A tryptophan on a helix of acyl-CoA thioesterase marks one end of the site where a 74-residue minibinder docks. From there the site runs along the edge of a β-strand, flanked by a largely hydrophobic helical surface. A structure prediction model supplies every structure and outcome described here, and none has been measured.

Target sequence: MVYTTKKPLRFGDCDPSGIAYFPSYLNILVGVLEDFFASLGFPWKAMTDERRIGVPTVRLDLTFRRPGFQGDELDFALAVHGIGRSSLDMEHTVSARGIELWTAKHRIVATSLDSHASLPWPDDIRTALTSHLETPHAHHPAT

Starting binder: SEREIRIEFDDGSRATIRIRKRGNKLTLIAEGLFSRDHYREVERRIREFFRQGLITREEYRILAAFARLAFAPQ

Predicted structure:
């Protein structure tokens, strides 16, 4: 299951010619990740305040294809590609006007806000993240 | 191009943030940005590198925004 959401590109996200600054996309992506967790029943405020779990990003690999413009409605698609003990591997595809603007491979790690060490995903969170896992590439040998 | 900022804290912990740009691709890597104090020191060091001319304005803006993802949520 792919998580989808829409975000506007606003005047403040763009340079004087109306082209989005790259850092604006990162700021929007923070909100998309927060919204994804909230959609699963795990709003970030509860994760930090009650469970003491953060989900810091450790790696982001972006590929840019087309500029976004002021007034675009950005179509974000988040696909879960892998779930490790403490990690989540996602891919974001961002489109506007039916055109793919950029993609990102994104890794986060569940981390204790008290010890700052990685944590195994709690069972309830793992189960919810697994419901969004795209078909695993489990392939028995054809030998 | 590639830029790396490393910080060793008094308690022996470390923070690293890296940016690599090649053509239309951008790679951002962060480790150790988990406490508010670590985040603040990383932000201060990024600003310092920009003031010293060690990173461009574009790199500064990207690294500052990425540090928020590396800190999130706290």
């Amino acid at each position: 299951m792919v998580y989808t959401t829409k975000k506007p590109l606003r005047f403040g996200d763009c340079d004087p010619s109306g082209i989005a600054y790259f850092p604006s996309y990162l700021n929007i992506l923070v909100g998309v990740l927060e919204d994804f967790f909230a959609s699963l029943g795990f709003p970030w405020k509860a994760m930090t305040d009650e469970r003491r779990i953060g989900v810091p990003t450790v790696r982001l690999d972006l590929t840019f294809r087309r500029p976004g413009f002021q007034g675009d409605e950005l179509d974000f698609a988040l696909a879960v590609h892998g779930i490790g003990r403490s990690s989540l591997d996602m891919e974001h595809t961002v489109s506007a006007r039916g055109i793919e603007l950029w993609t990102a491979k994104h890794r986060i790690v569940a981390t204790s806000l008290d010890s700052h060490a990685s944590l195994p995903w709690p069972d309830d969170i793992r189960t919810a993240l697994t419901s969004h896992l795209e078909t695993p590439h489990a392939h028995h040998p054809a030998t | 191009s590639e830029r790396e900022i490393r910080i060793e804290f008094d308690d022996g912990s470390r923070a690293t943030i890296r940016i690599r740009k090649r053509g239309n691709k951008l790679t951002l890597i962060a480790e150790g940005l988990f406490s508010r104090d670590h985040y603040r020191e990383v932000e201060r060091r990024i600003r310092e590198f920009f003031r010293q001319g060690l990173i461009t304005r574009e790199e500064y803006r990207i690294l500052a925004a990425f540090a928020r993802l590396a800190f999130a949520p706290q």

The binder's third strand pairs with the target's Val58 to Phe64, its second helix lies against the target's Phe22, Pro23, Leu26 and Val30, and its tail reaches that tryptophan, Trp44. Each round mutates the baseline, the best design so far, and its mutations are kept only if they improve on it. Mutated residues always belong to the binder, and the partners they touch belong to the target.

## Round 1: Leu26 and Leu69

Leu26 to His changes a strand residue lying against the target's Phe22 and Leu62. Leu69 to Gly changes a helix residue touching the target's Leu26, Val30 and Thr57. Together they are predicted to weaken binding sharply. His26 keeps the backbone hydrogen bond with Leu62, but Gly69 only grazes the target and loses its bond with Thr57. Both mutations remove hydrophobic surface, the likely cost.

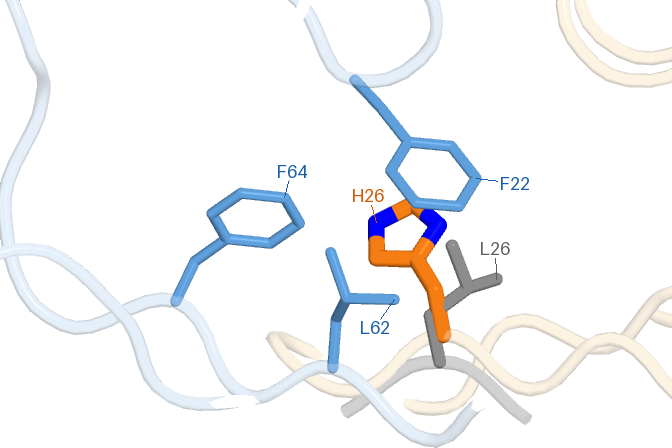
Leu26 to His near Phe22, Leu62 and Phe64, with the old side chain gray, the new one orange and the target's residues blue. Dashes in these pictures mark polar contacts in a single prediction; the text follows the consensus of the predictions, so the two can differ.

## Round 2: Ile62 and Ala65

Ile62 to Leu and Ala65 to Val alter the helix where it meets the target's Phe22 (Ile62) and Pro23 and Leu26 (Ala65). Predicted binding is essentially unchanged, so neither is kept. The binder's Leu62 reaches all three residues and Val65 touches Leu26 and Asn27, but Ala72 in the tail loses its backbone bond with Val55. Gains and losses may cancel.

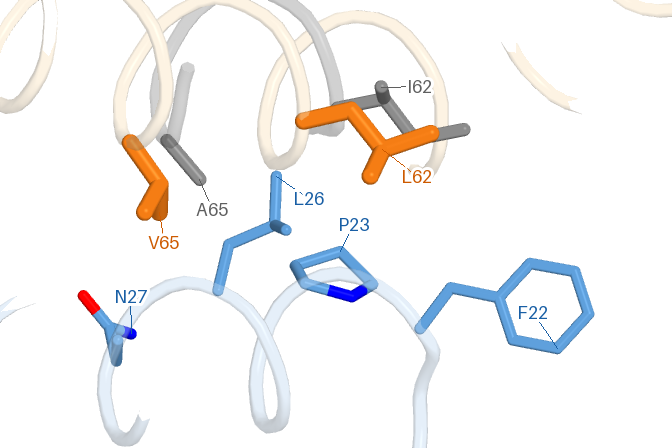
Ile62 to Leu and Ala65 to Val with the target's Phe22, Pro23, Leu26 and Asn27.

## Round 3: Arg61 and Leu69

Arg61 to His replaces a helix residue resting on the target's Pro23, while Leu69 to Phe enlarges the side chain facing the target's Leu26, Val30 and Thr57. The design scores level with the baseline. His61 meets Tyr21, and Phe69 extends to Leu29, Leu60 and His106. The ring seems to fit, though lost backbone bonds with Thr57 and Val55 may offset its reach.

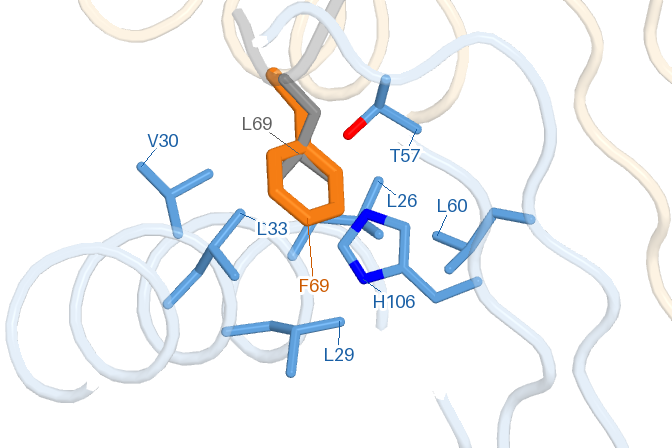
Leu69 to Phe among the target's Leu26, Leu29, Val30, Leu60 and His106.

## Round 4: Ala30 and Leu69

Ala30 to Val and Leu69 to Ile put β-branched residues at positions whose backbones bond with the target's Val58 and Thr57, respectively. The pair is expected to bind about as well as the baseline. Both bonds survive, and Ile69 still touches Val30. Position 69 appears to accept several large hydrophobic shapes.

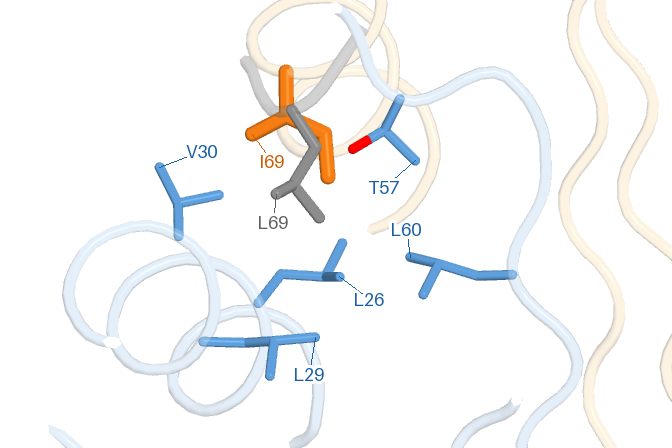
Leu69 to Ile beside the target's Leu26, Val30 and Thr57.

## Round 5: Lys25 and Ala30

Lys25 to Ser shortens a strand residue hydrogen-bonded to the target's Thr63, and Ala30 to Ile adds bulk opposite Val58. This design is predicted to bind more weakly. Ile30 gains side-chain contact with Val58, but Ser25 makes no bond with Thr63. The missing bond is a plausible cause, though crowding by isoleucine cannot be excluded.

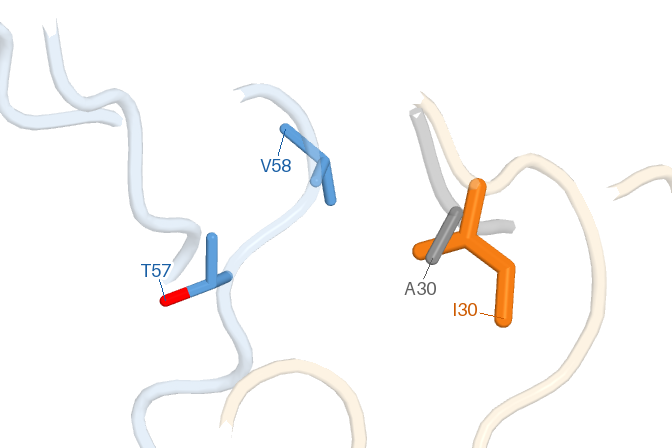
Ala30 to Ile next to the target's Thr57 and Val58.

## Round 6: Phe66 and Ala70

Phe66 to Met removes a helix ring lying against the target's Thr57 and Leu60. Ala70 to Lys lengthens a residue that just brushes Pro56 and Thr57. The result scores far below the baseline. Neither new side chain holds a steady contact, and the backbone bonds with Thr57 and Val55 disappear, suggesting that the end of the helix has been unseated.

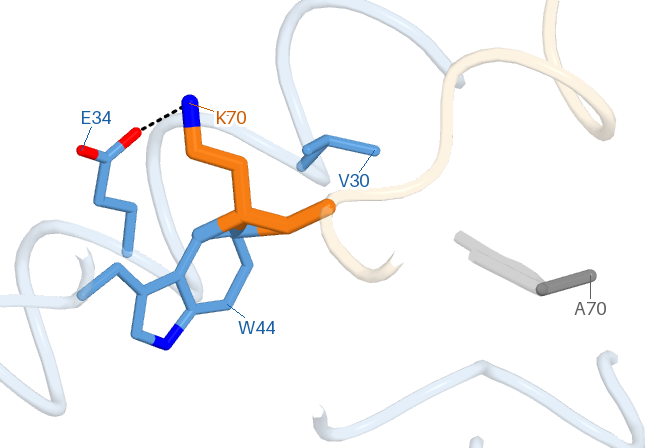
Ala70 to Lys near the target's Val30, Glu34 and Trp44, with the old binder laid onto the new pose.

## Round 7: Leu28 and Ala65

Leu28 to Asp charges a strand residue that touches the target's Leu60 and bonds with its backbone. Ala65 to Leu adds bulk against the target's Pro23 and Leu26. A much weaker binder is expected, and the model cannot place it reliably. Burying a carboxylate among hydrophobic residues is probably costly, and Leu65 may also be too large.

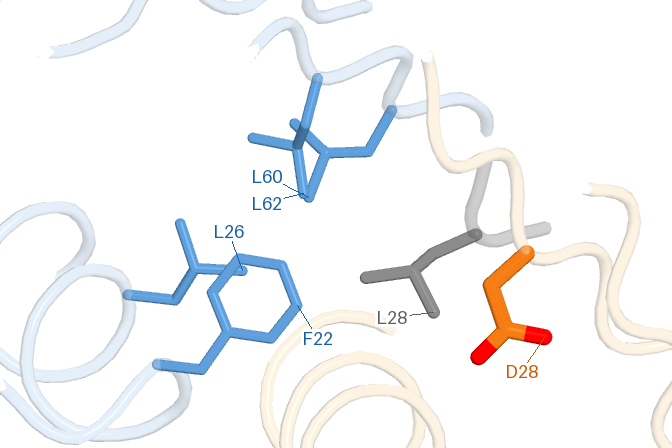
Leu28 to Asp with the target's Phe22, Leu26, Leu60 and Leu62.

## Round 8: Leu28 and Ile29

Leu28 to Ile and Ile29 to Trp change strand neighbours that contact the target's Leu60 and Arg59, respectively. They are predicted to diminish binding. Trp29 still lies against Arg59, whereas Ile28 keeps the backbone bond with Leu60 but loses the side-chain contact. Branching close to the backbone may suit this spot poorly.

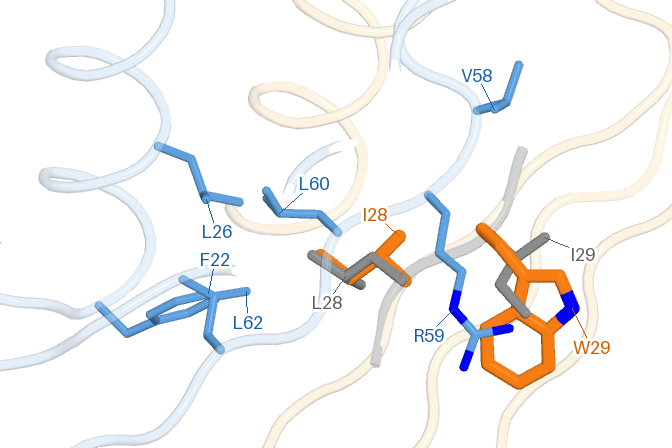
Leu28 to Ile and Ile29 to Trp opposite the target's Arg59 and Leu60.

## Round 9: Leu28 and Phe66

Leu28 to Phe and Phe66 to Met alter the strand and helix residues that share the target's Leu60. The combination is predicted to bind far more weakly. Both still touch Leu60, and Met66 trades Thr57 for the target's Leu26. Contacts alone do not explain so large a drop, although the original pair may simply fit together better.

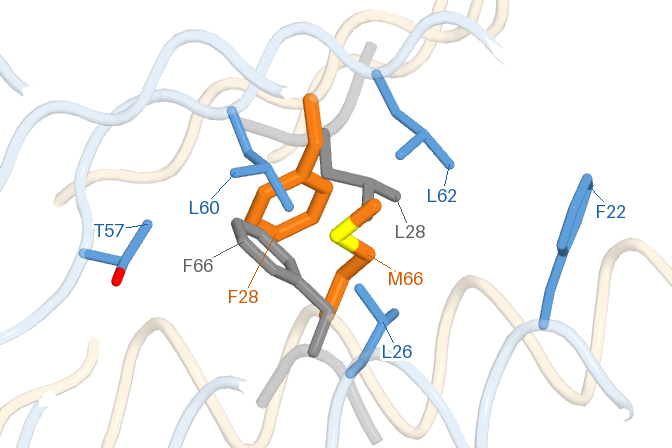
Leu28 to Phe and Phe66 to Met around the target's Leu26, Thr57 and Leu60.

## Round 10: Thr27 and Ala30

Thr27 to Ile removes a hydroxyl from a residue hydrogen-bonded to the target's Asp61, and Ala30 to Gly trims the strand opposite Val58. The design scores below the baseline. Ile27 touches Asp61 without bonding, while Gly30 keeps its backbone pairing. The carboxylate probably prefers a polar partner, and glycine may loosen the strand.

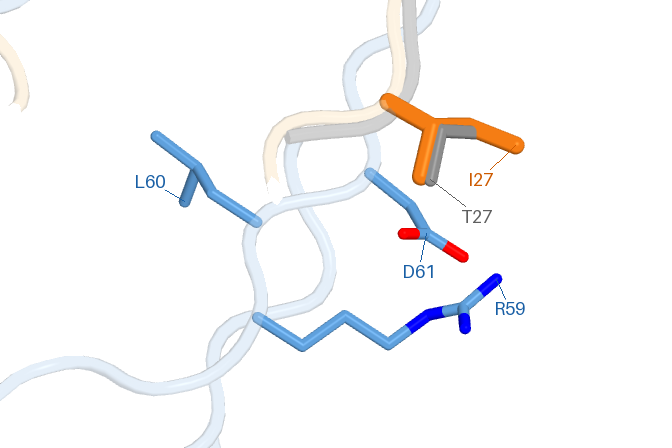
Thr27 to Ile facing the target's Arg59, Leu60 and Asp61.

## Round 11: Arg61 and Phe71

Arg61 to Asp reverses the charge beside the target's Pro23, and Phe71 to Ala removes a helix ring with no steady target contact. The pair is predicted to strengthen binding and joins the baseline. The binder's Asp61 keeps the Pro23 contact and hydrogen-bonds with Tyr21, a good partner for a short acidic side chain. That bond is the visible gain, but Ala71, still out of contact, may contribute indirectly.

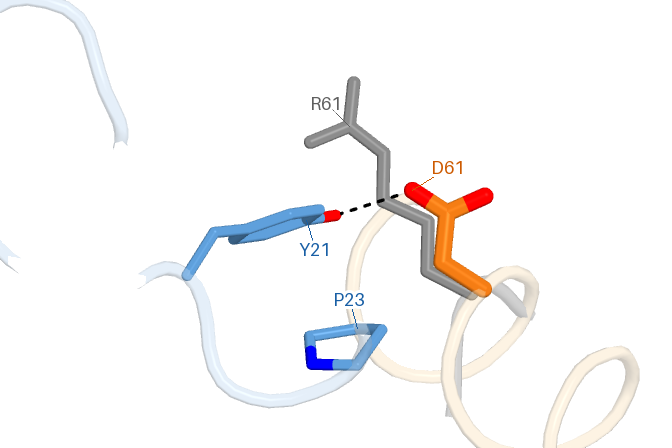
Arg61 to Asp with the target's Tyr21 and Pro23.

## Round 12: Leu26 and Phe66

Leu26 to Met changes the strand's contact with the target's Phe22 and Leu62, and Phe66 to Leu shrinks the side chain on Thr57 and Leu60. Binding is predicted to weaken greatly. Met26 bonds with the backbone of Phe64 instead of Leu62, and Leu66 touches only the target's Leu26. The bond from the binder's Lys25 to Thr63 also goes, so the strand seems to have slipped.

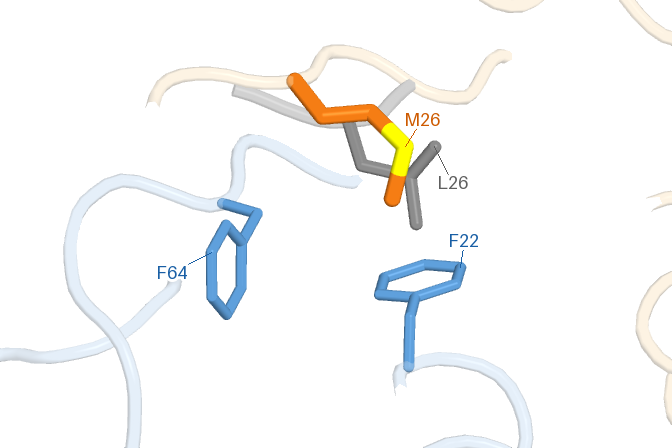
Leu26 to Met near the target's Phe22 and Phe64, with the old binder laid onto the new pose.

## Round 13: Asn24 and Ala70

Asn24 to Met replaces a loop residue that bonds with the target's Phe64 backbone through both main chain and side chain. Ala70 to Lys again lengthens the residue near Pro56 and Thr57. This is expected to be a far weaker binder. Met24 touches Phe64 but keeps only the main-chain bond, and Lys70 meets Pro56. The lost amide may matter, as may a shortage of room at position 70.

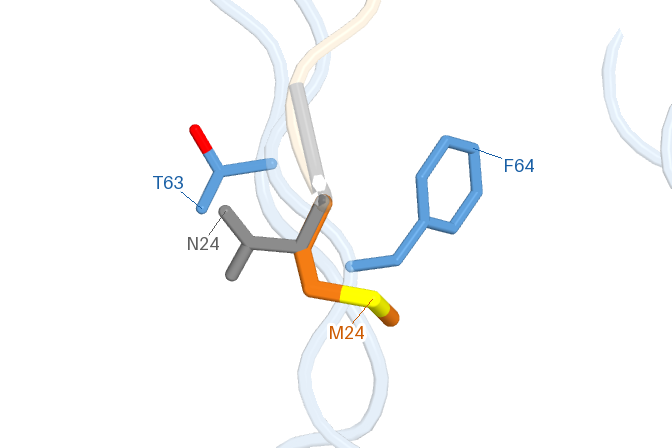
Asn24 to Met beside the target's Thr63 and Phe64.

## Round 14: Thr27 and Arg57

Thr27 to Ala removes the hydrogen-bond partner of the target's Asp61, and Arg57 to Met changes a helix residue that skims Tyr21. The mutations are predicted to diminish binding. Ala27 makes only glancing contact and Met57 nothing steady. Since Arg57 touched so little, the lost hydroxyl is the likelier cause.

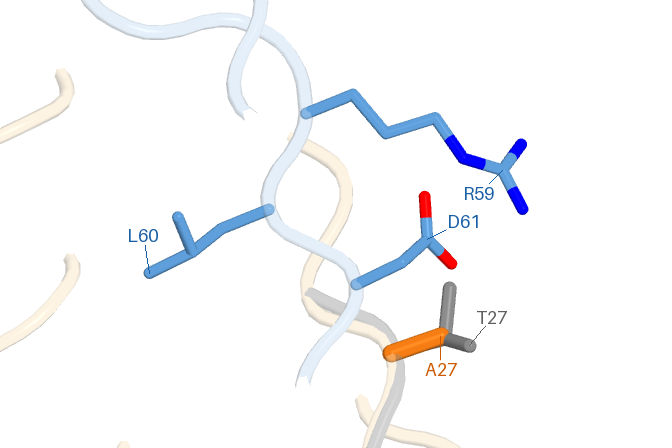
Thr27 to Ala across from the target's Arg59, Leu60 and Asp61.

## Round 15: Thr27 and Ala72

Thr27 to Val keeps the shape but not the polarity opposite the target's Asp61. Ala72 to Arg enlarges a tail residue that touches Trp44 and bonds with the Val55 backbone. The variant scores below the baseline. Val27 and Arg72 stay in contact, but both hydrogen bonds go, and the binder's Pro73 leaves Thr48 and Gly54. Either the missing hydroxyl or a displaced tail could be responsible.

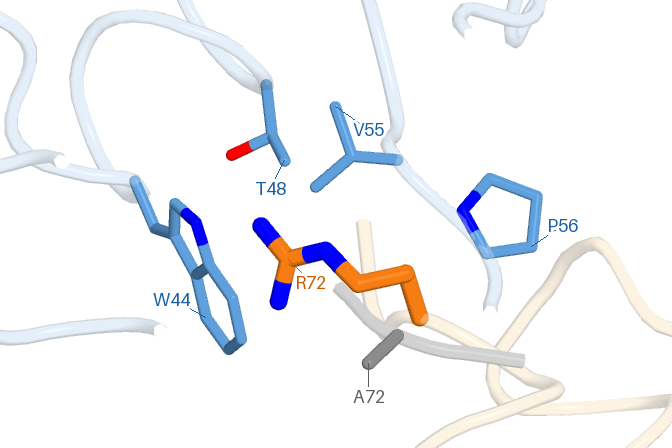
Ala72 to Arg with the target's Trp44, Thr48, Val55 and Pro56.

## Round 16: Leu28 and Arg57

Leu28 to Tyr puts a ring against the target's Leu60, and Arg57 to Leu changes the residue near Tyr21. The design is predicted to bind much more weakly. Tyr28 retains the Leu60 contacts and Leu57 has no steady partner, while the binder's Phe66 shifts from Thr57 toward the target's Leu26 and Leu62. A ring at position 28 may crowd the helix.

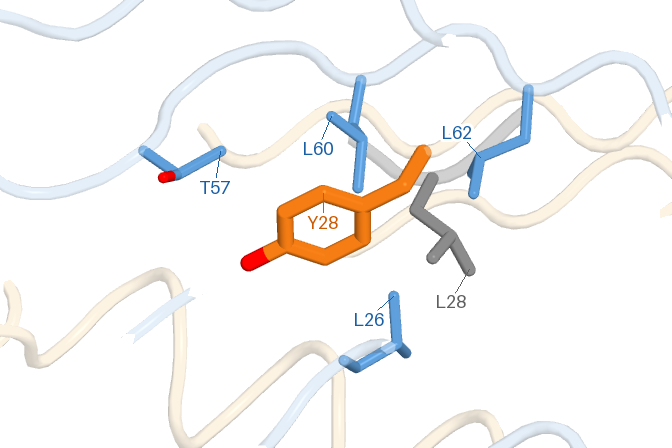
Leu28 to Tyr among the target's Leu26, Thr57, Leu60 and Leu62.

## Round 17: Phe34 and Phe66

Phe34 to Leu shrinks a loop residue that now covers the target's Gly54, Pro56, Thr111 and Leu113. Phe66 to Leu does the same over Thr57 and Leu60. A weaker binder is expected. Leu34 reaches only Thr111 and His116, and Leu66 has no steady contact. Leucine seems too small to stand in for these broad rings.

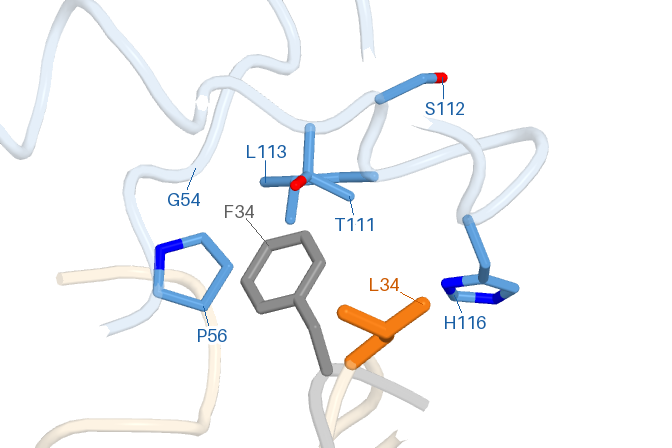
Phe34 to Leu near the target's Gly54, Pro56, Thr111, Leu113 and His116.

## Round 18: Leu26 and Ile62

Leu26 to Ile reshapes the strand residue against the target's Phe22 and Leu62. Ile62 to Thr makes the helix residue on Phe22 and Pro23 smaller and more polar. The pair is predicted to boost binding and is kept. Ile26 preserves its contacts and backbone bond and adds Phe64, while Thr62 touches only Phe22. Isoleucine's preference for strands may steady the pairing, though neither mutation is tested alone.

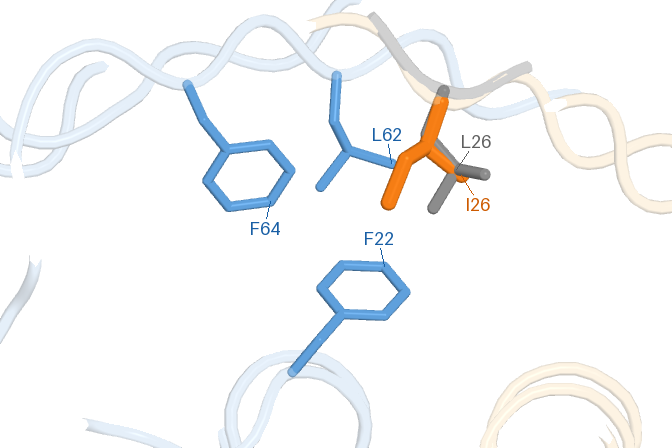
Leu26 to Ile against the target's Phe22, Leu62 and Phe64.

## What the target asks of a binder

The best design carries Leu26 to Ile, Arg61 to Asp, Ile62 to Thr and Phe71 to Ala, and is predicted to bind more tightly than the start, with a confidently modelled interface.

Final binder: SEREIRIEFDDGSRATIRIRKRGNKITLIAEGLFSRDHYREVERRIREFFRQGLITREEYDTLAAFARLAAAPQ

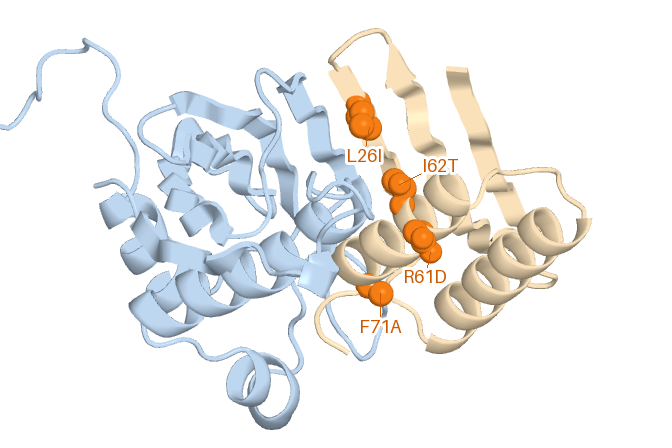
The final complex, with the target pale blue, the binder pale orange and side chains that differ from the start as orange spheres.

Because mutations come in pairs, single-position preferences are inferences. The predictions favor a strand held in register with the target's Val58 to Phe64. On the binder, that means Ile26 and Leu28 toward the hydrophobic surface, and Asn24, Lys25 and Thr27 hydrogen-bonding with the target's Phe64, Thr63 and Asp61.

Elsewhere on the binder, they favor aspartate at 61 beside the target's Tyr21, phenylalanines at 34 and 66, a large hydrophobic residue at 69, and alanines at 70 and 72, with the tail lying against the target's Trp44. They disfavor charge or rings at 28, histidine or methionine at 26, a nonpolar residue at 27, glycine at 69, and long basic side chains at 70 or 72.